Target, a ChrR-like cupin domain-containing protein from Pseudomonadota: MLKASIFLSALFLAAQAASAAEVGSNVAPLSFGKDQTIVDIGKAVWGPLKVEGLPEGGEIAVLRGDLSKGDAEVLLRFPPGYVVPNHSHTSDEVYLWLSGAFTLVAHDGTRTAFNGPAYISFPGNAPPHGLECGASAPCVLYLKYSRPFDIQYFPEPPPKR

Starting binder, an 86-residue minibinder: NEEVRRVIREIEDLLRQLRPIMERDKYEKLEKIFEKYKREFEEIIASSSSGSSETRDKLEEVLKKFENLALYIELWLKYLEEEMRQ

A model of the two together, with the target as the first chain:
Amino acid sequence: MLKASIFLSALFLAAQAASAAEVGSNVAPLSFGKDQTIVDIGKAVWGPLKVEGLPEGGEIAVLRGDLSKGDAEVLLRFPPGYVVPNHSHTSDEVYLWLSGAFTLVAHDGTRTAFNGPAYISFPGNAPPHGLECGASAPCVLYLKYSRPFDIQYFPEPPPKR
Amino acid sequence: NEEVRRVIREIEDLLRQLRPIMERDKYEKLEKIFEKYKREFEEIIASSSSGSSETRDKLEEVLKKFENLALYIELWLKYLEEEMRQ
């Protein structure tokens, strides 16, 4: 009776009050506890992206983990016109393309252009693909990489007929 | 691992067909990828317990690598054969 009366009579006030059992639960606003990683993307620490076979000028900011050990989350920043050549990975990759137009080049040479943000998931050992940042603005993307970083370059795909 | 050996033989045949019609430097890059994947397969067999889930996962992974390479070679073979007919 009393708890039901509080729910009904304090609807506007109860939106601000959480019981101790509800704070940090799946039914209440997220509570940030200990051992969390919280990053202001505007203050990310950028360094050069140094990967053999990639063009110069790419940048990386580590959010969590270490790409060389797997289970890592990073931001990548590509200058306008940056090209990631045709390649594959052993790892599953999850991209969230945050800004900049880009083109995805499939294994058969099919080109798909994107102008806005995109979610991209590549299973590990998928057919090779390429990525091209558009010429007019830098590209920024999130990447989650599940296994130790590796890359296998392939020749460019045959021209599309 | 019998499935892996079957795809290896398929790639050997595809590369034999591709060799006379592809530019040498590009053909050699594909050949290098194939040799790398064969070394990975042999390492899995030499270092792993037969029938373990870890060995099965590694074999499935290298099988996907071989299948992707076969698909890629078939795309090029088809393209180059059509170019020669035009």
């Amino acid at each position: 009776m009393l708890k039901a009366s509080i729910f009904l009579s304090a609807l506007f006030l109860a939106a601000q009050a959480a019981s101790a059992a509800e704070v940090g639960s799946n039914v209440a606003p997220l509570s940030f506890g200990k051992d969390q990683t919280i990053v202001d993307i505007g203050k990310a620490v950028w360094g050069p992206l140094k990967v053999e076979g990639l063009p110069e000028g790419g940048e990386i900011a580590v959010l969590r983990g270490d790409l060389s050990k797997g289970d890592a989350e990073v931001l990548l920043r590509f200058p306008p016109g940056y090209v990631v050549p045709n390649h594959s990975h052993t790892s599953d990759e999850v991209y969230l393309w945050l800004s900049g137009a880009f083109t995805l080049v499939a294994h058969d040479g099919t080109r798909t252009a994107f102008n806005g943000p995109a979610y991209i998931s590549f299973p590990g050992n998928a057919p090779p693909h390429g990525l091209e940042c558009g010429a007019s603005a830098p590209c920024v993307l999130y990447l989650k990489y599940s296994r130790p970083f590796d890359i296998q370059y392939f020749p460019e795909p045959p021209p599309k007929r | 691992n019998e499935e892996v050996r079957r795809v290896i033989r398929e790639i050997e045949d595809l590369l034999r067909q591709l060799r006379p019609i592809m530019e040498r430097d590009k053909y050699e890059k594909l050949e290098k990828i194939f040799e790398k994947y064969k070394r990975e397969f042999e390492e899995i067999i030499a270092s792993s317990s037969s029938g373990s889930s870890e060995t099965r996962d590694k074999l499935e992974e290298v099988l996907k690598k071989f299948e992707n390479l076969a698909l890629y070679i078939e795309l090029w073979l088809k393209y180059l054969e059509e170019e020669m007919r035009q």

The site was mostly loops. Binder helix 2 lay against target Gln152, Phe154 and Pro155, while helix 3 ran from target Asn125 and Arg147, past His107, to a proline-rich tail ending at Arg161. Below, residues numbered 86 or higher are the target's, and lower numbers are the binder's. All structures and binding outcomes here were computed, not measured.

## Variant 1: I33Q, K78Q

Ile33 in helix 2 packed against target Gln152 and Phe154, while Lys78 in helix 3 only grazed Arg161. Predicted binding fell sharply from the start. Gln33 merely brushed Gln152 and Tyr153, and Gln78 made no lasting contact. Lost hydrophobic packing was the likelier cause, though the mutations were not separated.

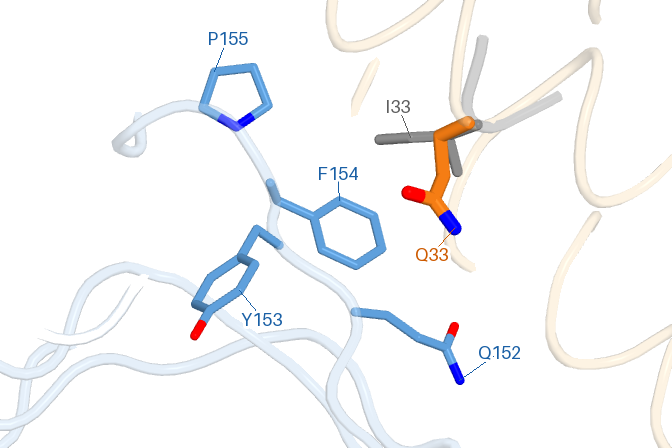
I33Q near target Gln152 and Phe154, with the old side chain gray, the new one orange and target residues blue. Dashes in these pictures mark polar contacts in a single prediction; the text goes by what most predictions agree on, which may be fewer bonds.

## Variant 2: E40M, E61D

Glu40 in helix 2 had no steady target contact. Glu61 in helix 3 hydrogen-bonded to Asn125 and formed a salt bridge with Arg147. This variant was predicted to bind more tightly and became the current lead, with both mutations carried forward. Asp61 kept both polar interactions, Met40 stayed off the target, and Lys65 gained hydrogen bonds to Thr90 and Asn125. The shorter acid may have made room for that lysine, but neither mutation was tested alone.

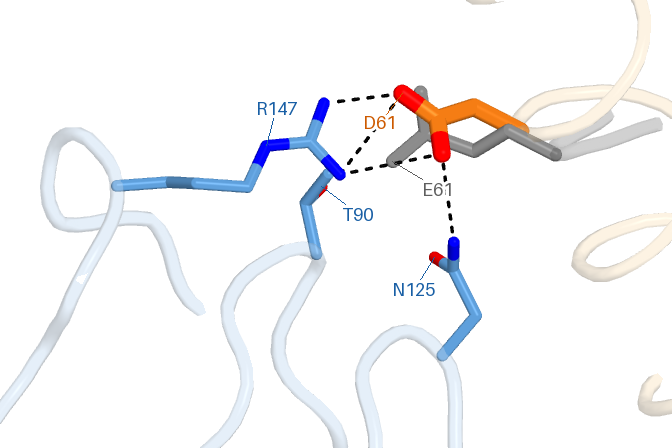
E61D with target Thr90, Asn125 and Arg147.

## Variant 3: E83Y

Glu83, at the end of helix 3, just reached target Arg161. Carrying E83Y, the binder was probably about as strong as the current lead, which stayed. Tyr83 found no steady partner, suggesting that this position mattered little.

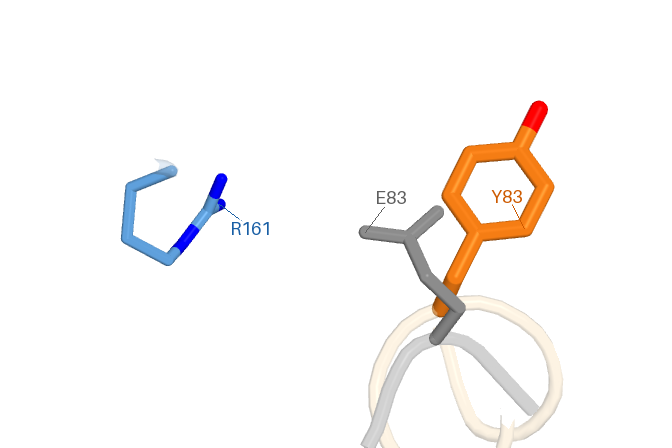
E83Y near target Arg161.

## Variant 4: L30M, L75F, W76S

Leu30 touched target Pro155, and Leu75 touched His107, Asp108 and Pro158. Trp76 lay against Pro157 and Pro158 and hydrogen-bonded to the Glu156 backbone. Modelled binding dropped steeply. Met30 kept its contact, Phe75 lost His107, and Ser76 hardly reached Pro158. Aromatic rings stack well on prolines, so removing the indole was the main suspect among the three.

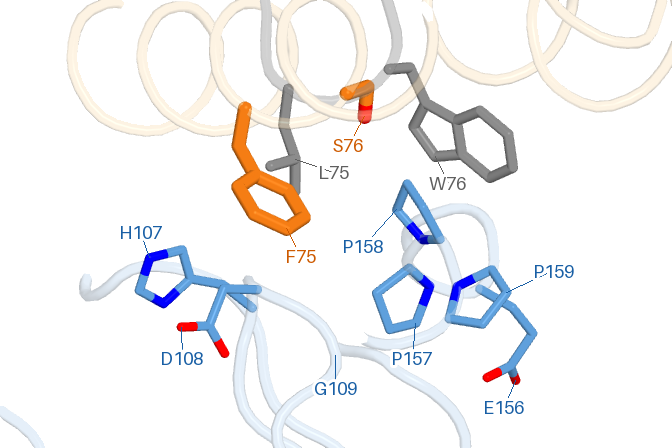
L75F and W76S with target His107, Asp108 and Glu156 to Pro159.

## Variant 5: D61L, W76E, Y79V

Asp61 bonded to target Asn125 and Arg147, while Trp76 and Tyr79 together covered Pro157 to Pro159 and Arg161. The variant was predicted to bind far more loosely. Leu61 touched Arg147 but could not pair with its charge, and Glu76 and Val79 reached only Pro158. Both ends of helix 3 gave up interactions, and either loss could have mattered.

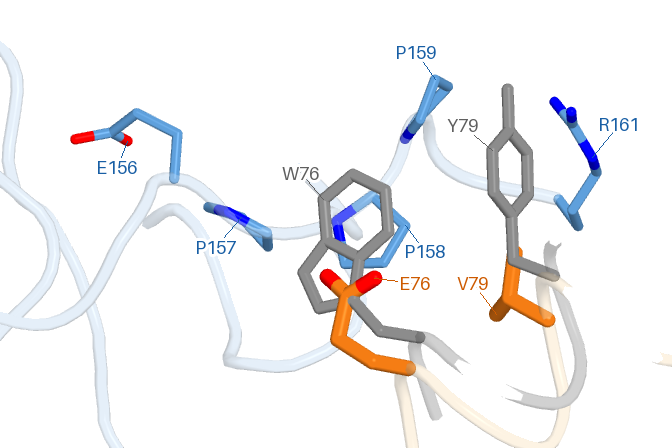
W76E and Y79V along target Glu156 to Pro159 and Arg161.

## Variant 6: I33F, Y79F

Ile33 sat against target Gln152 and Phe154, and Tyr79 against Pro158, Pro159 and Arg161. This was likely a much weaker binder than the current lead. Phe79 kept the same partners, but Phe33 shifted toward Tyr153 and Pro155, and Lys26, Lys29 and Lys36 lost their contacts. The bulkier ring may have displaced helix 2, although the missing Tyr79 hydroxyl could also have contributed.

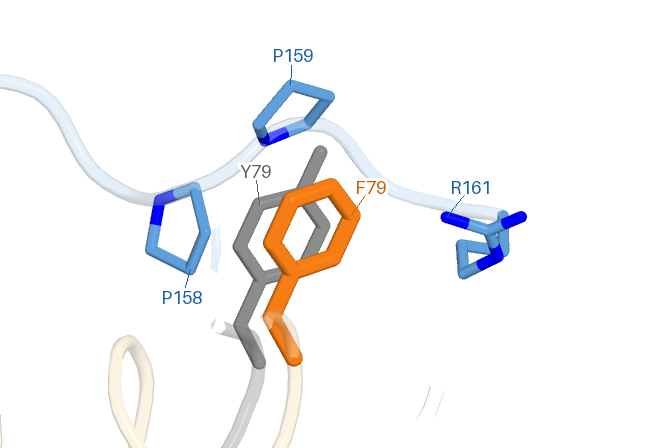
Y79F against target Pro158, Pro159 and Arg161.

## Variant 7: Y37A, N68Y

Tyr37 in helix 2 leaned on target Gln152, and Asn68 in helix 3 hydrogen-bonded to the backbone of Asn125 and Ala126. Computed binding declined heavily. Ala37 lost contact, while Tyr68 rested on the same loop without those bonds. A small amide plausibly suited exposed backbone better than a ring, but the two losses could not be disentangled.

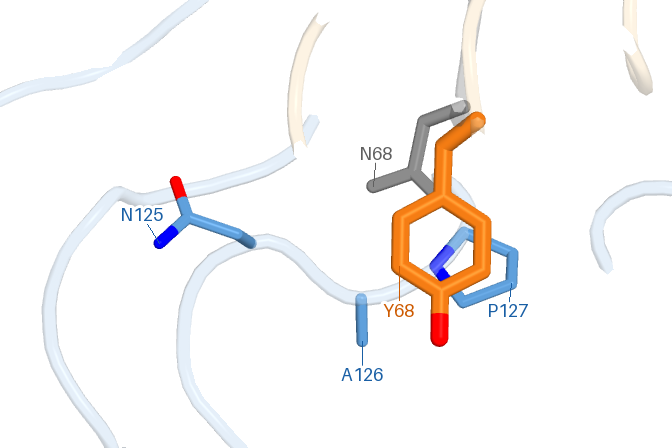
N68Y beside target Asn125, Ala126 and Pro127.

## Variant 8: K36Q

Lys36 in helix 2 hydrogen-bonded to target Gln152. Predicted binding matched the current lead, so the mutation was not kept. Gln36 made the same bond, suggesting that a neutral polar group could do the job.

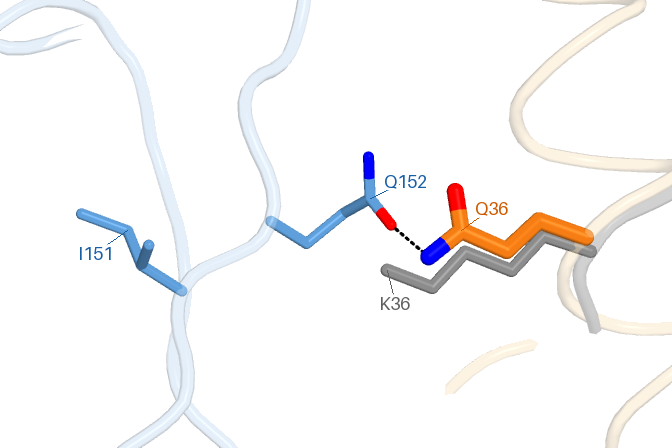
K36Q next to target Ile151 and Gln152.

## Variant 9: K26M, K36Y, K65H

Lys26 touched target Pro155, Lys36 bonded to Gln152, and Lys65 bonded to Thr90 and Asn125. With these mutations, the binder was expected to be far weaker. Met26 still met Pro155, but Tyr36 and His65 only skimmed the target. Their rings probably could not place polar groups as the flexible lysines had.

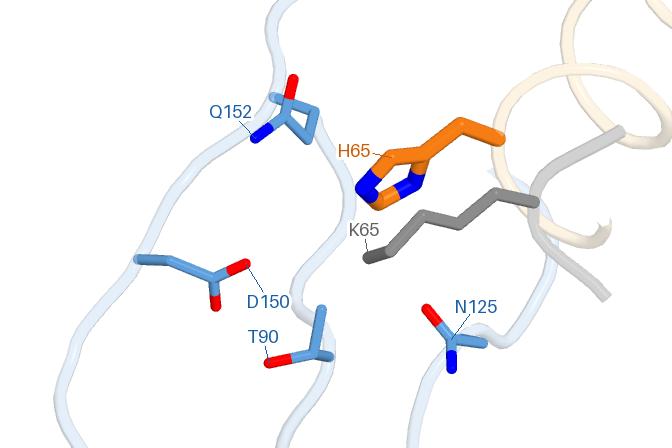
K65H among target Thr90, Asn125, Asp150 and Gln152.

## Variant 10: Y37V, L75W, Y79K

Tyr37 contacted target Gln152, Leu75 sat between the His107 loop and Pro158, and Tyr79 lined the tail. Predicted binding fell a long way. The binder could not be placed reliably, so there were no contacts to explain the result.

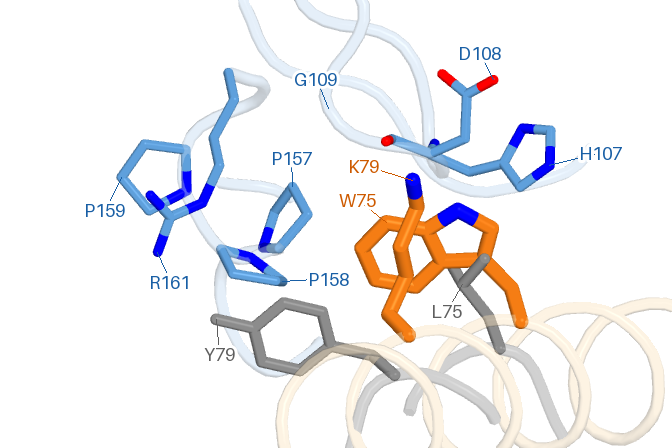
L75W and Y79K near target His107, Asp108 and Pro157 to Pro159.

## Variant 11: Y37M

Tyr37 packed against target Gln152. The variant was modelled as binding much more loosely. Met37 made only glancing contact with Gln152 and Phe154. The broad tyrosine ring apparently gave support that a flexible chain could not, which may also have contributed in variants 7 and 10.

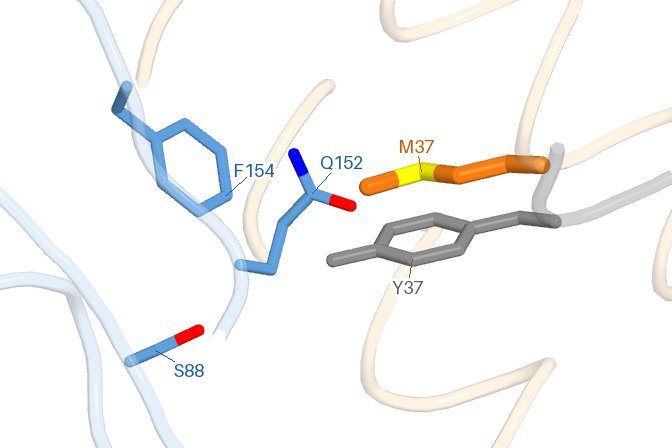
Y37M near target Ser88, Gln152 and Phe154.

## Variant 12: I33K

Ile33 nestled against target Gln152 and Phe154. Carrying I33K, the binder was probably far weaker than the current lead. Lys33 still touched Phe154 and hydrogen-bonded to the Tyr153 backbone, but it left Gln152, and Lys26 came off Pro155. Together with the glutamine and phenylalanine results, this suggested a need for a compact hydrophobic side chain.

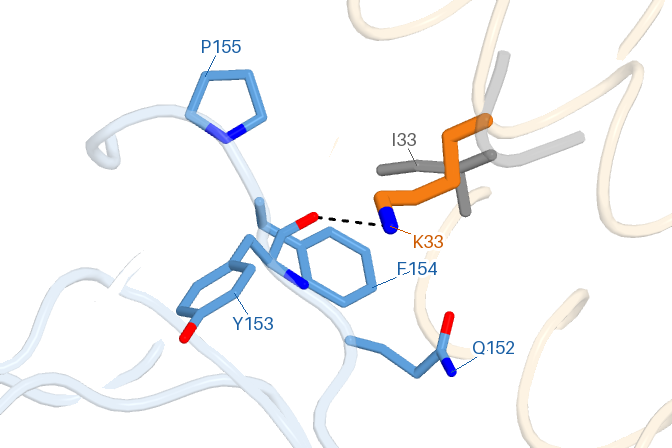
I33K beside target Gln152 to Pro155.

## Variant 13: K29Q

Lys29 in helix 2 rested on target Pro155. Predicted binding rose, and K29Q joined the current lead. Gln29 kept that contact. Elsewhere, Asn68 gained Pro127 and Tyr72 bonded to Asn86, while Tyr72 left Pro157 and Trp76 lost its backbone bond. A neutral side chain may have sat better beside proline, but the contacts did not clearly explain the gain.

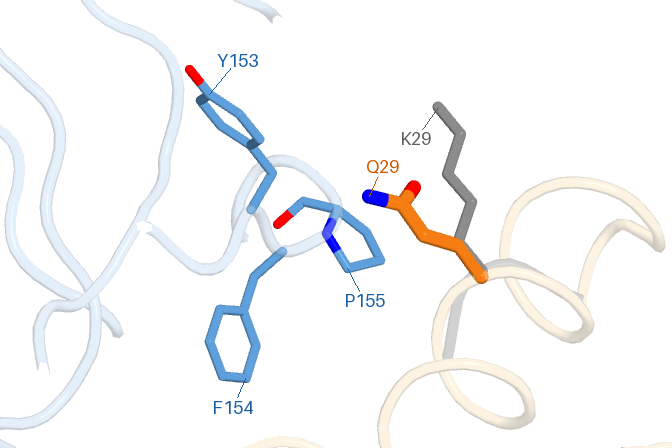
K29Q with target Tyr153, Phe154 and Pro155.

## Variant 14: K65R, Y72W, E82R

Lys65 bonded to target Thr90 and Asn125, and Glu82 paired with Arg161. Tyr72, midway along helix 3, packed on Pro128 and Phe154 and bonded to Asn86 and the backbone of Pro155 and Glu156. The prediction was for much looser binding. Arg65 swapped its partners for Asp150, Trp72 spread over more of the target, and Arg82 lost the salt bridge. Lost bonds, crowding or repulsion from Arg161 could each have been responsible.

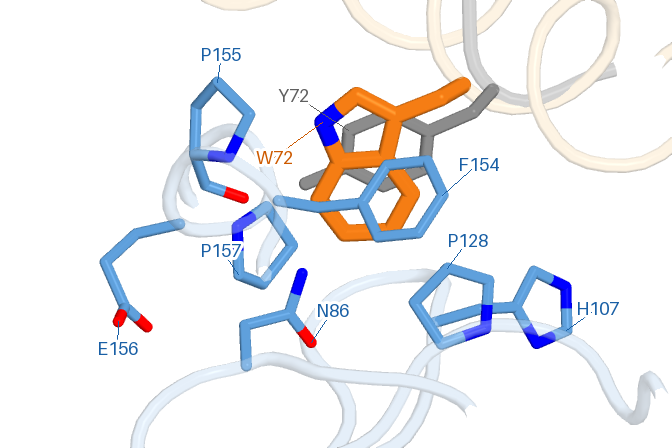
Y72W among target Asn86, His107, Pro128 and Phe154 to Pro157.

## Variant 15: L30F, E83H

Leu30 touched target Pro155, and Glu83 formed a salt bridge with Arg161 in this lead. The binder was probably little different in strength, and neither mutation was kept. Phe30 held on to Pro155, while both His83 and Glu82 lacked a bridge to Arg161. Those bridges therefore seemed dispensable, unless the mutations offset each other.

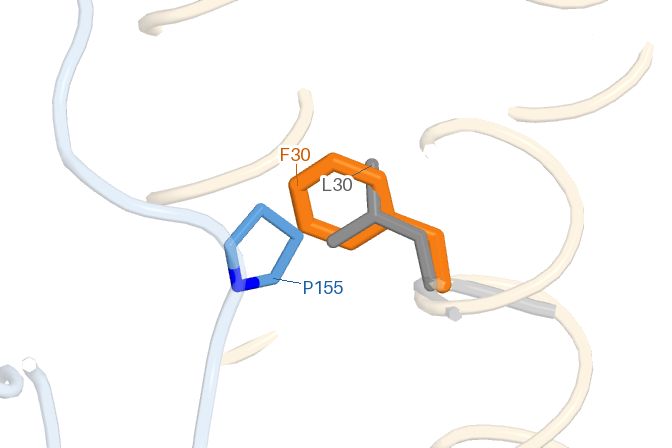
L30F against target Pro155.

## Variant 16: L75T

Leu75 contacted target Asp108 and Pro158. Computed binding stayed about level, leaving the current lead in place. Thr75 kept both partners, and Leu71 and Tyr72 picked up His107. This partly polar spot apparently did not need a large hydrophobe.

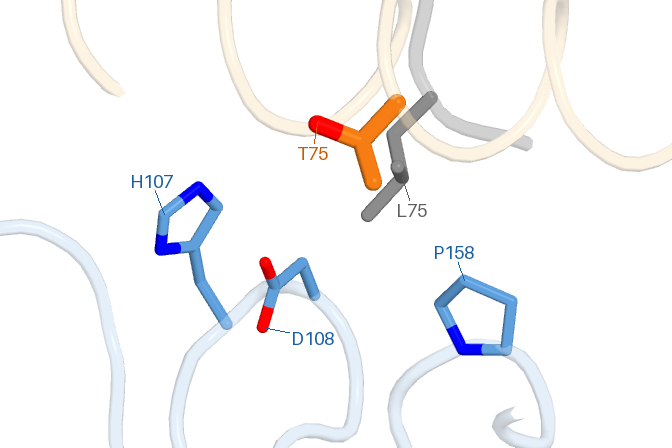
L75T with target His107, Asp108 and Pro158.

## Variant 17: Q17R, K26V, Y72M

Gln17 in helix 1 had no steady target contact, and Lys26 touched Pro155. Tyr72 packed on Pro128 and Phe154 and bonded to Asn86 and the tail backbone. The variant was predicted to bind more tightly, and all three mutations were kept. Arg17 stayed off the target, and Val26 retained Pro155. Met72 gave up the hydrogen bonds but packed against Pro128, Phe154 and Pro157, while Asn68, Leu69 and Leu71 gained contacts. A slimmer side chain may have let helix 3 settle closer, though no mutation was isolated.

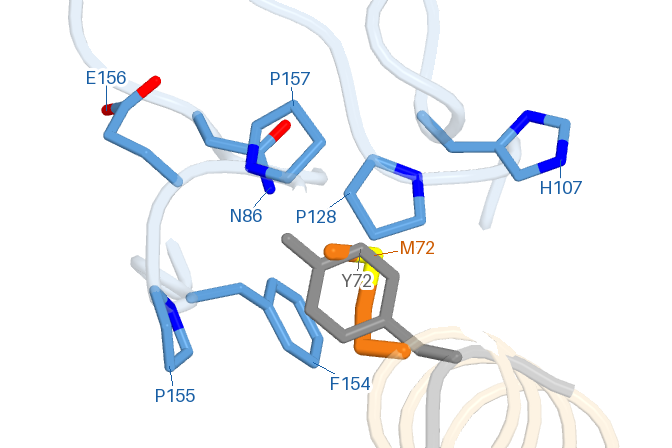
Y72M among target Asn86, His107, Pro128 and Phe154 to Pro157.

## Final design

Variant 17 was the best overall, with a confidently modelled interface and far stronger predicted binding than the start. It carried Q17R, K26V, K29Q, E40M, E61D and Y72M.

Final sequence: NEEVRRVIREIEDLLRRLRPIMERDVYEQLEKIFEKYKRMFEEIIASSSSGSSETRDKLEDVLKKFENLALMIELWLKYLEEEMRQ

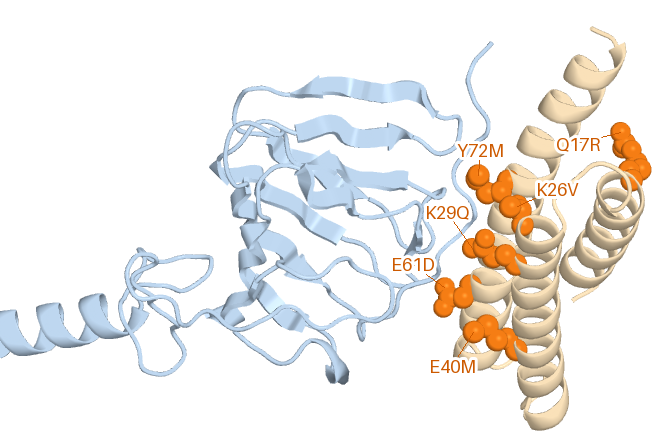
The final complex, with the target pale blue, the binder pale orange and side chains changed from the start as orange spheres.

On helix 2, the predictions favored compact, hydrophobic Ile33 and aromatic Tyr37 against target Gln152 and Phe154, and a single mutation at either was very costly. Gln29 beat lysine beside Pro155, and either lysine or glutamine at 36 could bond to Gln152.

On helix 3, the evidence came mostly from combined mutations. It favored a polar cluster around target Asn125: Asp61 paired with Arg147, Lys65 reaching Thr90, and Asn68 bonding to the backbone. The best design had flexible, hydrophobic Met72 against Pro128 and Phe154, with aromatic Trp76 and Tyr79 along the prolines. Positions 30, 75 and 83 accepted some change.

The predictions argued against polar or bulky residues at 33, removing the rings at 37, 76 or 79, and trading the polar cluster's hydrogen bonds for bulk.